# Nanobody design against a Runella response regulator

The binder covers a mostly helical patch on the target, a response regulator from Runella (possibly a single domain of it). The patch offers two adjacent leucines, a cluster of glutamates, and a stretch bearing a tyrosine, a glutamine and a lysine. The binder is a 112-residue nanobody that uses both its CDR loops and its framework.

Target sequence: MKNEKVNIFYIDDDADDRMLFEEALAEVDKSIALTALEDADELLYILDNPPPVPYLIFVDLNMPRKNGYQLLKEIKSNQSFRRFPVLILTTSAEEEAIENARLLGANAFITKPSNFASLKAILNKCLKLDWNIASPHGFVIGAN

Starting nanobody: EVQLVESGGGLVQAGGSLRLSCVASGIIHRSDLRAWYRQPPGNERDWVATILDDEPAYADSVKGRFTVSRDNAKNTLYLQMNSLEPEDTATYYCWDLLAEIWGQGTLVTVSS

A model of the two together, with the target as the first chain:
Amino acid sequence: MKNEKVNIFYIDDDADDRMLFEEALAEVDKSIALTALEDADELLYILDNPPPVPYLIFVDLNMPRKNGYQLLKEIKSNQSFRRFPVLILTTSAEEEAIENARLLGANAFITKPSNFASLKAILNKCLKLDWNIASPHGFVIGAN
Amino acid sequence: EVQLVESGGGLVQAGGSLRLSCVASGIIHRSDLRAWYRQPPGNERDWVATILDDEPAYADSVKGRFTVSRDNAKNTLYLQMNSLEPEDTATYYCWDLLAEIWGQGTLVTVSS
Repeated sequence: MKNEKVNIFYIDDDADDRMLFEEALAEVDKSIALTALEDADELLYILDNPPPVPYLIFVDLNMPRKNGYQLLKEIKSNQSFRRFPVLILTTSAEEEAIENARLLGANAFITKPSNFASLKAILNKCLKLDWNIASPHGFVIGAN
Repeated sequence: EVQLVESGGGLVQAGGSLRLSCVASGIIHRSDLRAWYRQPPGNERDWVATILDDEPAYADSVKGRFTVSRDNAKNTLYLQMNSLEPEDTATYYCWDLLAEIWGQGTLVTVSS
């Protein structure tokens, strides 16, 4: 019995980070489809073109032309897209970045881990959480 | 072109209050994410407060003392600063987070 394929989106302009994310996700669950993009406008185009529906959208904040805050705002202000969980995955751990992402409606905030094992642990954790009933106390997600 | 102009800075004694204004000119989105930052003399620029529509967020160092608000009819962002301390001395900047533009700054000096 096969259900619809789980689809994960990851938007980051850093090719090394996209490669690491793809490798980590494949080790967590090979059956999960990944759409890794470097361009925020390309993501918005794909979202407007219904199939496939993302289960989770991971967004880096630091991107040229349309930064992750702009992308987050566009997703969460759109009646059709705001239901998609958006998880910030970025190098920043500053109070400012966390609170601005929260204001814009991000579902979680994750500081990019320093090692591959931690990245896999975080992805596995995110895939097991129930994003329909996300708890406010769980906004910042770590490897543990 | 979008420009941000801050005003309302000045000299005030500890315990006092000031209200800063940031007037935006040009093409302005009503739901823009706007922020206040400050740069103490000889230090890096620090985040103070952000507002999206009517929802504010504050740095811990100013929470309870500062209030950010906006008047969309005047395209103006405000920062009400109460219970000022000498450590609040800084040049205060308005920033549009989404357009990534800064104002020129307004100096606040808090004397003991």

Numbering runs sequentially along each chain and follows no antibody scheme. All structures and outcomes here are computed predictions, untested by experiment.

At the start, framework residues Y37, W47 and D60 lie against target E95, E96 and E99. CDR2 covers target N100, L103 and L104, CDR1 reaches target K73 and L104, and CDR3 mainly meets target N67, Y69, Q70 and K73. Each step mutates the reference, meaning the best design so far, and is compared with it.

## CDR2 and the target's leucine pair

Step 1 combines D32N and L52Y, and the variant's predicted binding outperforms the starting design. In CDR1, D32 forms a salt bridge with target K73, whereas N32 has no stable partner. In CDR2, Y52 rests on target L103 and L104 as the leucine does. Binder L98 also loses contact with target Y69. The broader ring may cover the leucines well enough to offset these losses, but the mutations are not tested separately. Both enter the reference.

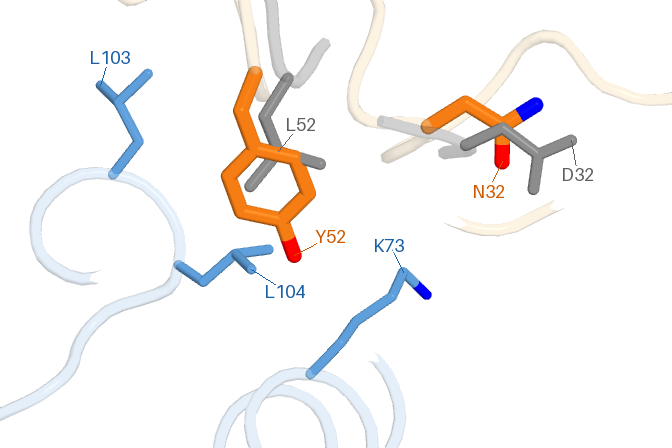
L52Y and D32N beside target K73, L103 and L104, with old side chains in gray, new ones in orange and target residues in blue. The close-ups each come from a single predicted structure, whose polar contacts are dashed; the description keeps to bonds found in a majority of the models.

Step 2 introduces S31G, Y52R, E55I and L98F, which according to the prediction make the binder far worse at holding the target. In the reference, S31 grazes target K73, Y52 covers both target leucines, E55 leans on target L103, and L98 lies against target Q70 and K73. The variant cannot be placed reliably, so its contacts are unknown. Putting a charged arginine on the leucines is one possible cost. The reference stands.

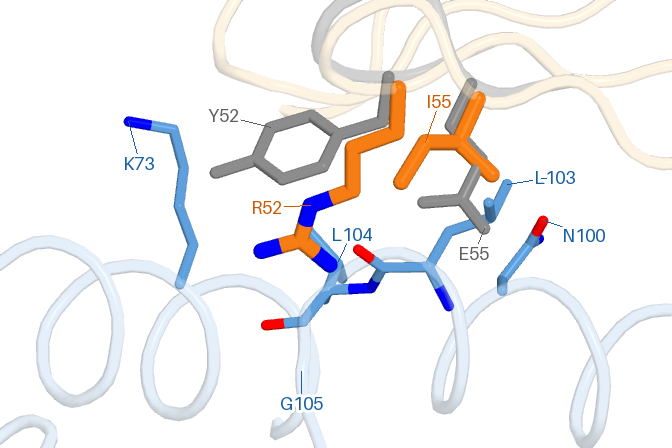
Y52R and E55I, laid onto the earlier design's pose, with target K73, N100, L103 and L104.

Step 3 makes A57Y and L97Y, and predicted affinity decreases sharply from the reference. The small A57 of CDR2 fits against target E99 and L103, while L97 of CDR3 touches target Y69. With both tyrosines present, no dependable binding mode emerges. Either ring could be too bulky, and this step alone cannot say which. The pair is dropped.

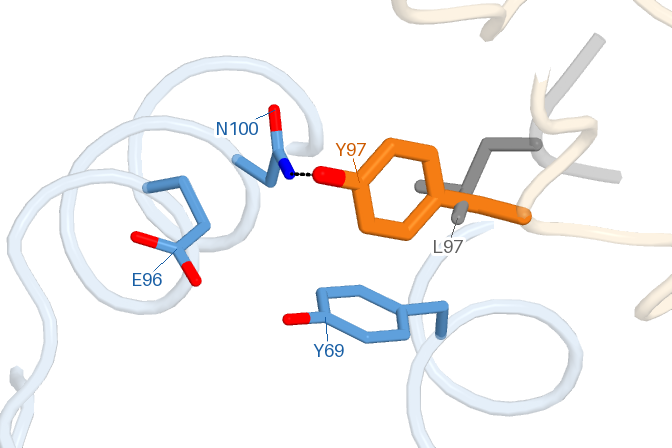
L97Y with target Y69, E96 and N100.

In step 4, T50G and E100N render the modelled binder much less sticky toward the target. Binder T50 hydrogen bonds to target N100 and contacts target L103, whereas binder E100 only skims target N67 and Q70. The variant's placement is uncertain. Glycine has neither the hydroxyl nor the methyl of threonine, which makes T50G the likelier cause, though it is not isolated. Neither mutation is kept.

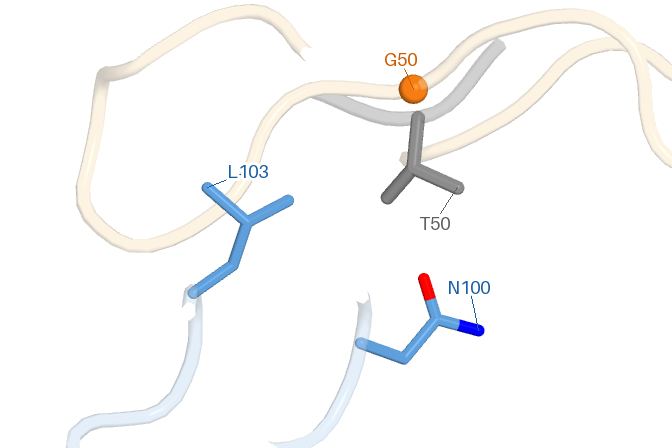
T50G, superimposed on the earlier design's pose, with target N100 and L103.

## CDR3 and CDR1 around target Y69 and K73

Step 5 tests L97Y alone, and versus the reference this variant is predicted to be the stronger binder. Y97 keeps the leucine's contact with target Y69, adds packing against target E96, and hydrogen bonds to target E96 and N100. A ring tipped with a hydroxyl seems to suit this partly aromatic, partly polar site, even though binder E55 and A57 ease away from target L103. L97Y is carried forward. The step 3 variant differs only by A57Y, so that mutation accounts for the earlier drop, probably through crowding.

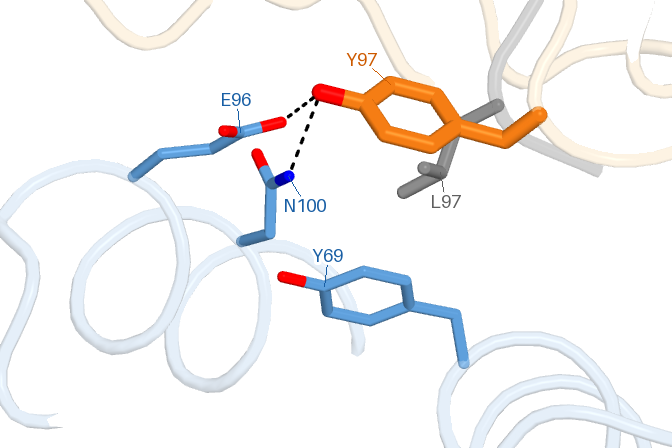
L97Y among target Y69, E96 and N100.

Step 6, L98Y, brings a steep decline from the reference in computed affinity. Both the leucine and the tyrosine sit against target Q70 and K73, so the contacts do not explain the loss. L98 stays in the reference.

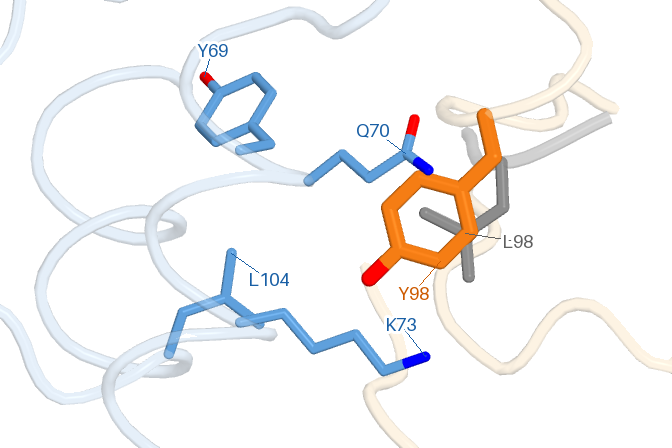
L98Y with target Y69, Q70, K73 and L104.

Step 7 combines N32S, P56Y, L98K and E100T, and the variant's predicted binding badly underperforms the reference. In that reference, N32 now hydrogen bonds to target K73 and E100 to target N67, while P56 brushes target L103 and L98 meets target Q70 and K73. The variant has no trustworthy placement. A lysine at binder position 98 may repel target K73, and both hydrogen bonds are at risk, but the causes cannot be separated. All four mutations are discarded.

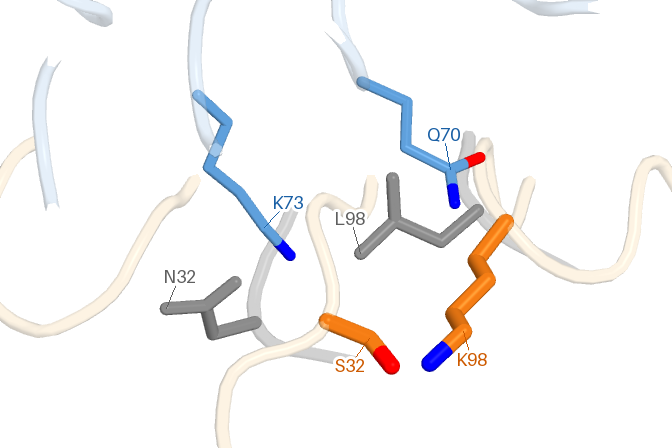
L98K and N32S with target Q70 and K73.

Step 8 introduces S31D, E55K, P56S and L98D, which according to the prediction make the binder better at holding the target. Where L98 simply rests against target Q70 and K73, D98 makes a backbone hydrogen bond with the first and a salt bridge with the second. Binder position 31, previously unengaged, gains a backbone hydrogen bond to target K73, while binder N32 loses its bond to that lysine.

In CDR2, K55 turns a glancing contact with target L103 into a hydrogen bond to its backbone, and S56 stays as marginal there as the proline. Pairing an acid with target K73 is a plausible source of the gain, but the credit belongs to the set. All four join the reference.

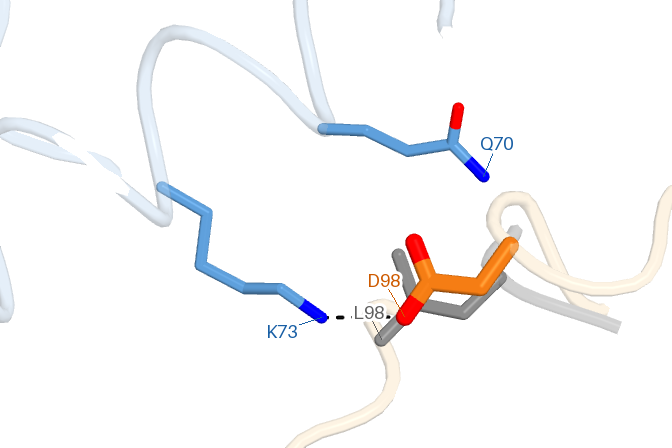
L98D with target Q70 and K73.

Following Y97K in step 9, predicted affinity falls far below that of the reference. The lysine still lies along target Y69, but lacks the tyrosine's hydrogen bonds to target E96 and N100, its packing on E96 and its backbone bond with target N67. Other contacts go too: binder L33 with target Y69, the backbone bond of D98 with target Q70, and binder E100 with target N67. A positive charge apparently cannot replace the rigid ring and its hydroxyl, even with a glutamate nearby. Y97 is retained.

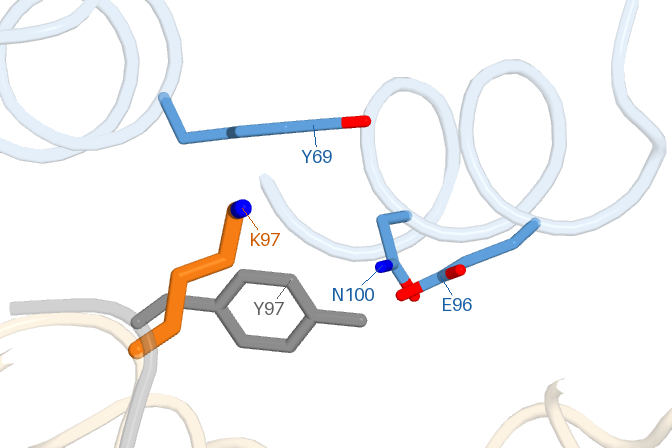
Y97K with target Y69, E96 and N100.

In step 10, L33M and A99L render the modelled binder stickier toward the target. In CDR1, L33 touches target Y69 and L104, whereas M33 touches target N100 and L104. Binder position 99 has no lasting contact before or after, and Y97 gives up its backbone bond with target N67 and its packing on target E96. The flexible methionine may fit better beside the target leucine, though an indirect effect of L99 on CDR3 is also possible. Both are carried forward.

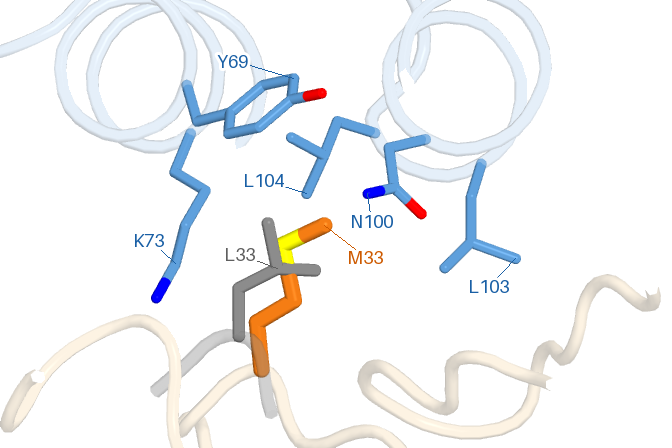
L33M with target Y69, K73, N100, L103 and L104.

Step 11 makes M33A and D98A, and versus the reference this variant is expected to be much the weaker binder. No reliable complex is predicted. Alanine is probably too short to reach target N100 and L104 as M33 does, and it cannot form the salt bridge of D98 with target K73. The share of each loss is unknown, and the reference is unchanged.

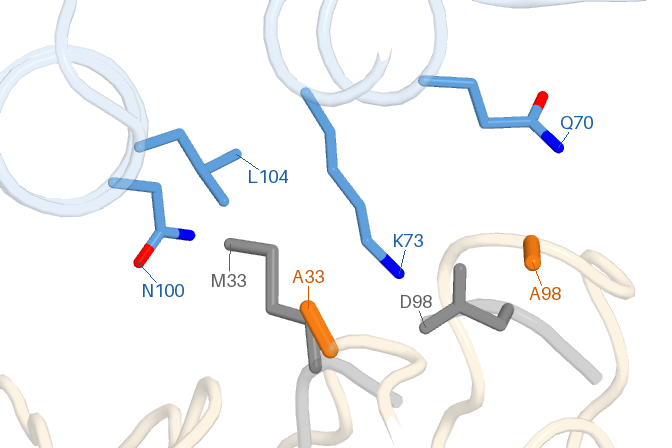
M33A and D98A with target Q70, K73, N100 and L104.

## The flanks of CDR1 and CDR2

Step 12, H29P with D54E, shows no real departure from the reference in computed affinity. Neither position 29 in CDR1 nor position 54 in CDR2 holds a steady contact with the target, before or after. Neither mutation is adopted.

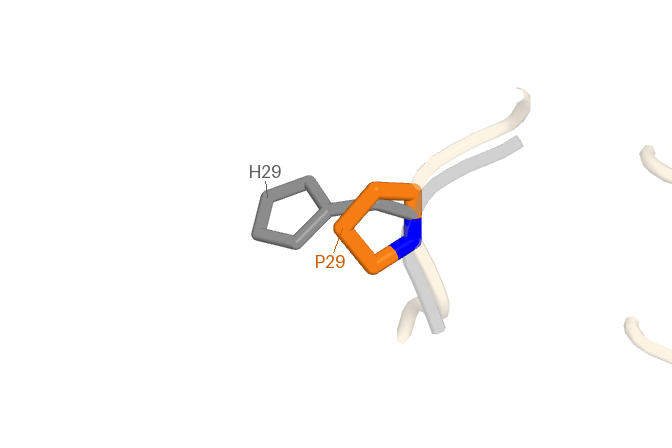
H29P, with no target residue near enough to draw.

Step 13 pairs R30E with D53L, and the variant's predicted binding parallels the reference. One mutation reverses a charge and the other removes one, but old and new side chains alike fail to engage the target, which probably explains the tolerance. The reference stands.

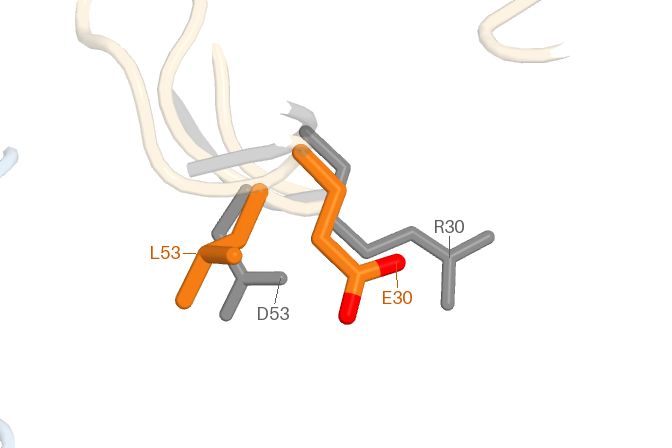
R30E and D53L, with no target residue in drawing range.

Step 14 joins H29P and R30E, which according to the prediction leave the binder about as good at holding the target. These CDR1 neighbors have no stable target contact to lose, and they gain none. They are not kept.

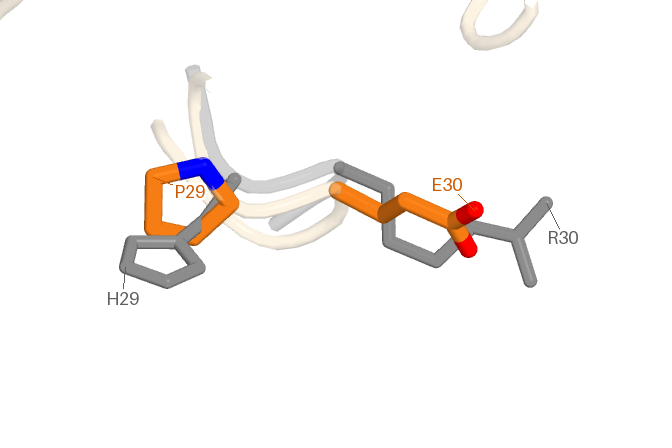
H29P and R30E, with no target residue close enough to show.

With H29P alone in step 15, predicted affinity is maintained near the reference level. Proline, like histidine, finds no partner on the target, and the loop seems to accept its backbone restraint. H29 remains.

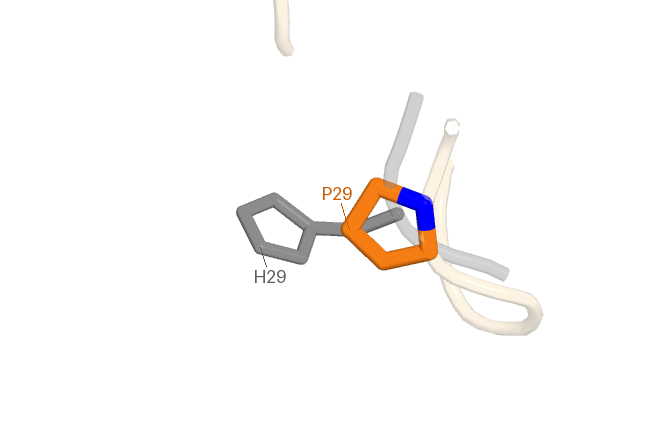
H29P, too far from the target for any of its residues to be drawn.

In step 16, R34L and D54E render the modelled binder neither appreciably more nor less sticky. Neither site engages the target in either form, so removing a positive charge and lengthening an acid appear to matter little. Both are set aside.

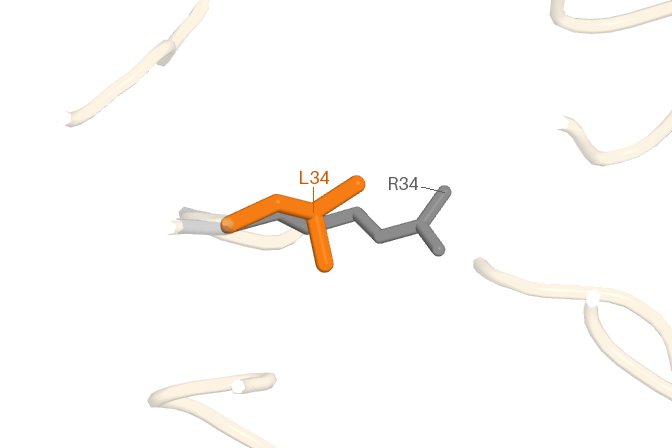
R34L, with no target residue near enough to appear.

Step 17 combines R30E and R34L, and versus the reference the variant is predicted to be about an equally good binder. Neither the arginines nor their replacements hold on to the target. Binder M33 picks up a contact with target Y69, without evident benefit. The reference is unchanged.

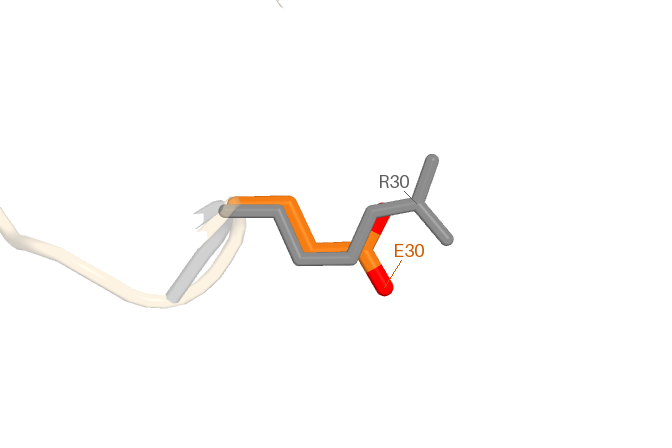
R30E, with no target residue close enough to include.

## The whole interface

The best design is the one from step 10, carrying S31D, D32N, L33M, L52Y, E55K, P56S, L97Y, L98D and A99L. It is predicted to bind far better than the start, and its interface is modelled with confidence.

Final nanobody: EVQLVESGGGLVQAGGSLRLSCVASGIIHRDNMRAWYRQPPGNERDWVATIYDDKSAYADSVKGRFTVSRDNAKNTLYLQMNSLEPEDTATYYCWDYDLEIWGQGTLVTVSS

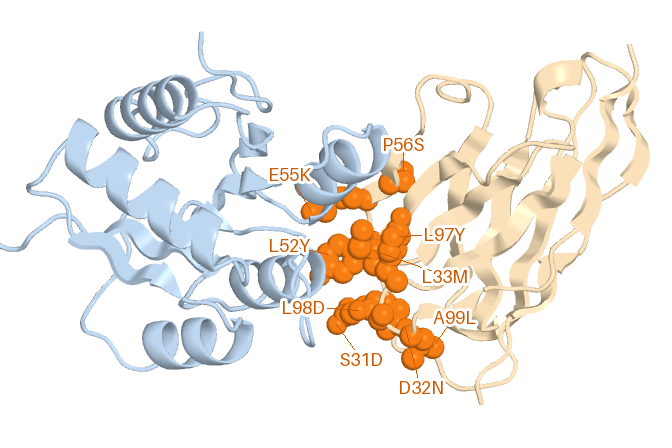
The final complex, with the target in pale blue, the binder in pale orange and side chains that differ from the start as orange spheres.

The predictions most clearly favor tyrosine at binder position 97, where it touches target Y69 and hydrogen bonds to target E96 and N100. On the evidence of combined mutations, they also favor a short acid at 98 to pair with target K73, a flexible hydrophobic residue at 33 and an aromatic one at 52 by the target leucines, and threonine at 50 to bond with target N100. Binder D31 and K55 add backbone-mediated hydrogen bonds with target K73 and L103. Framework Y37, W47 and D60 cover the target glutamates, but alternatives there are untested.

The predictions argue against tyrosine at binder positions 57 and 98 and lysine at 97. Less directly, they disfavor a positive charge at 52 or 98 and trimming 33, 50 or 98 to alanine or glycine. Binder positions 29, 30, 34, 53 and 54 tolerate the mutations tried, but offer no predicted gain.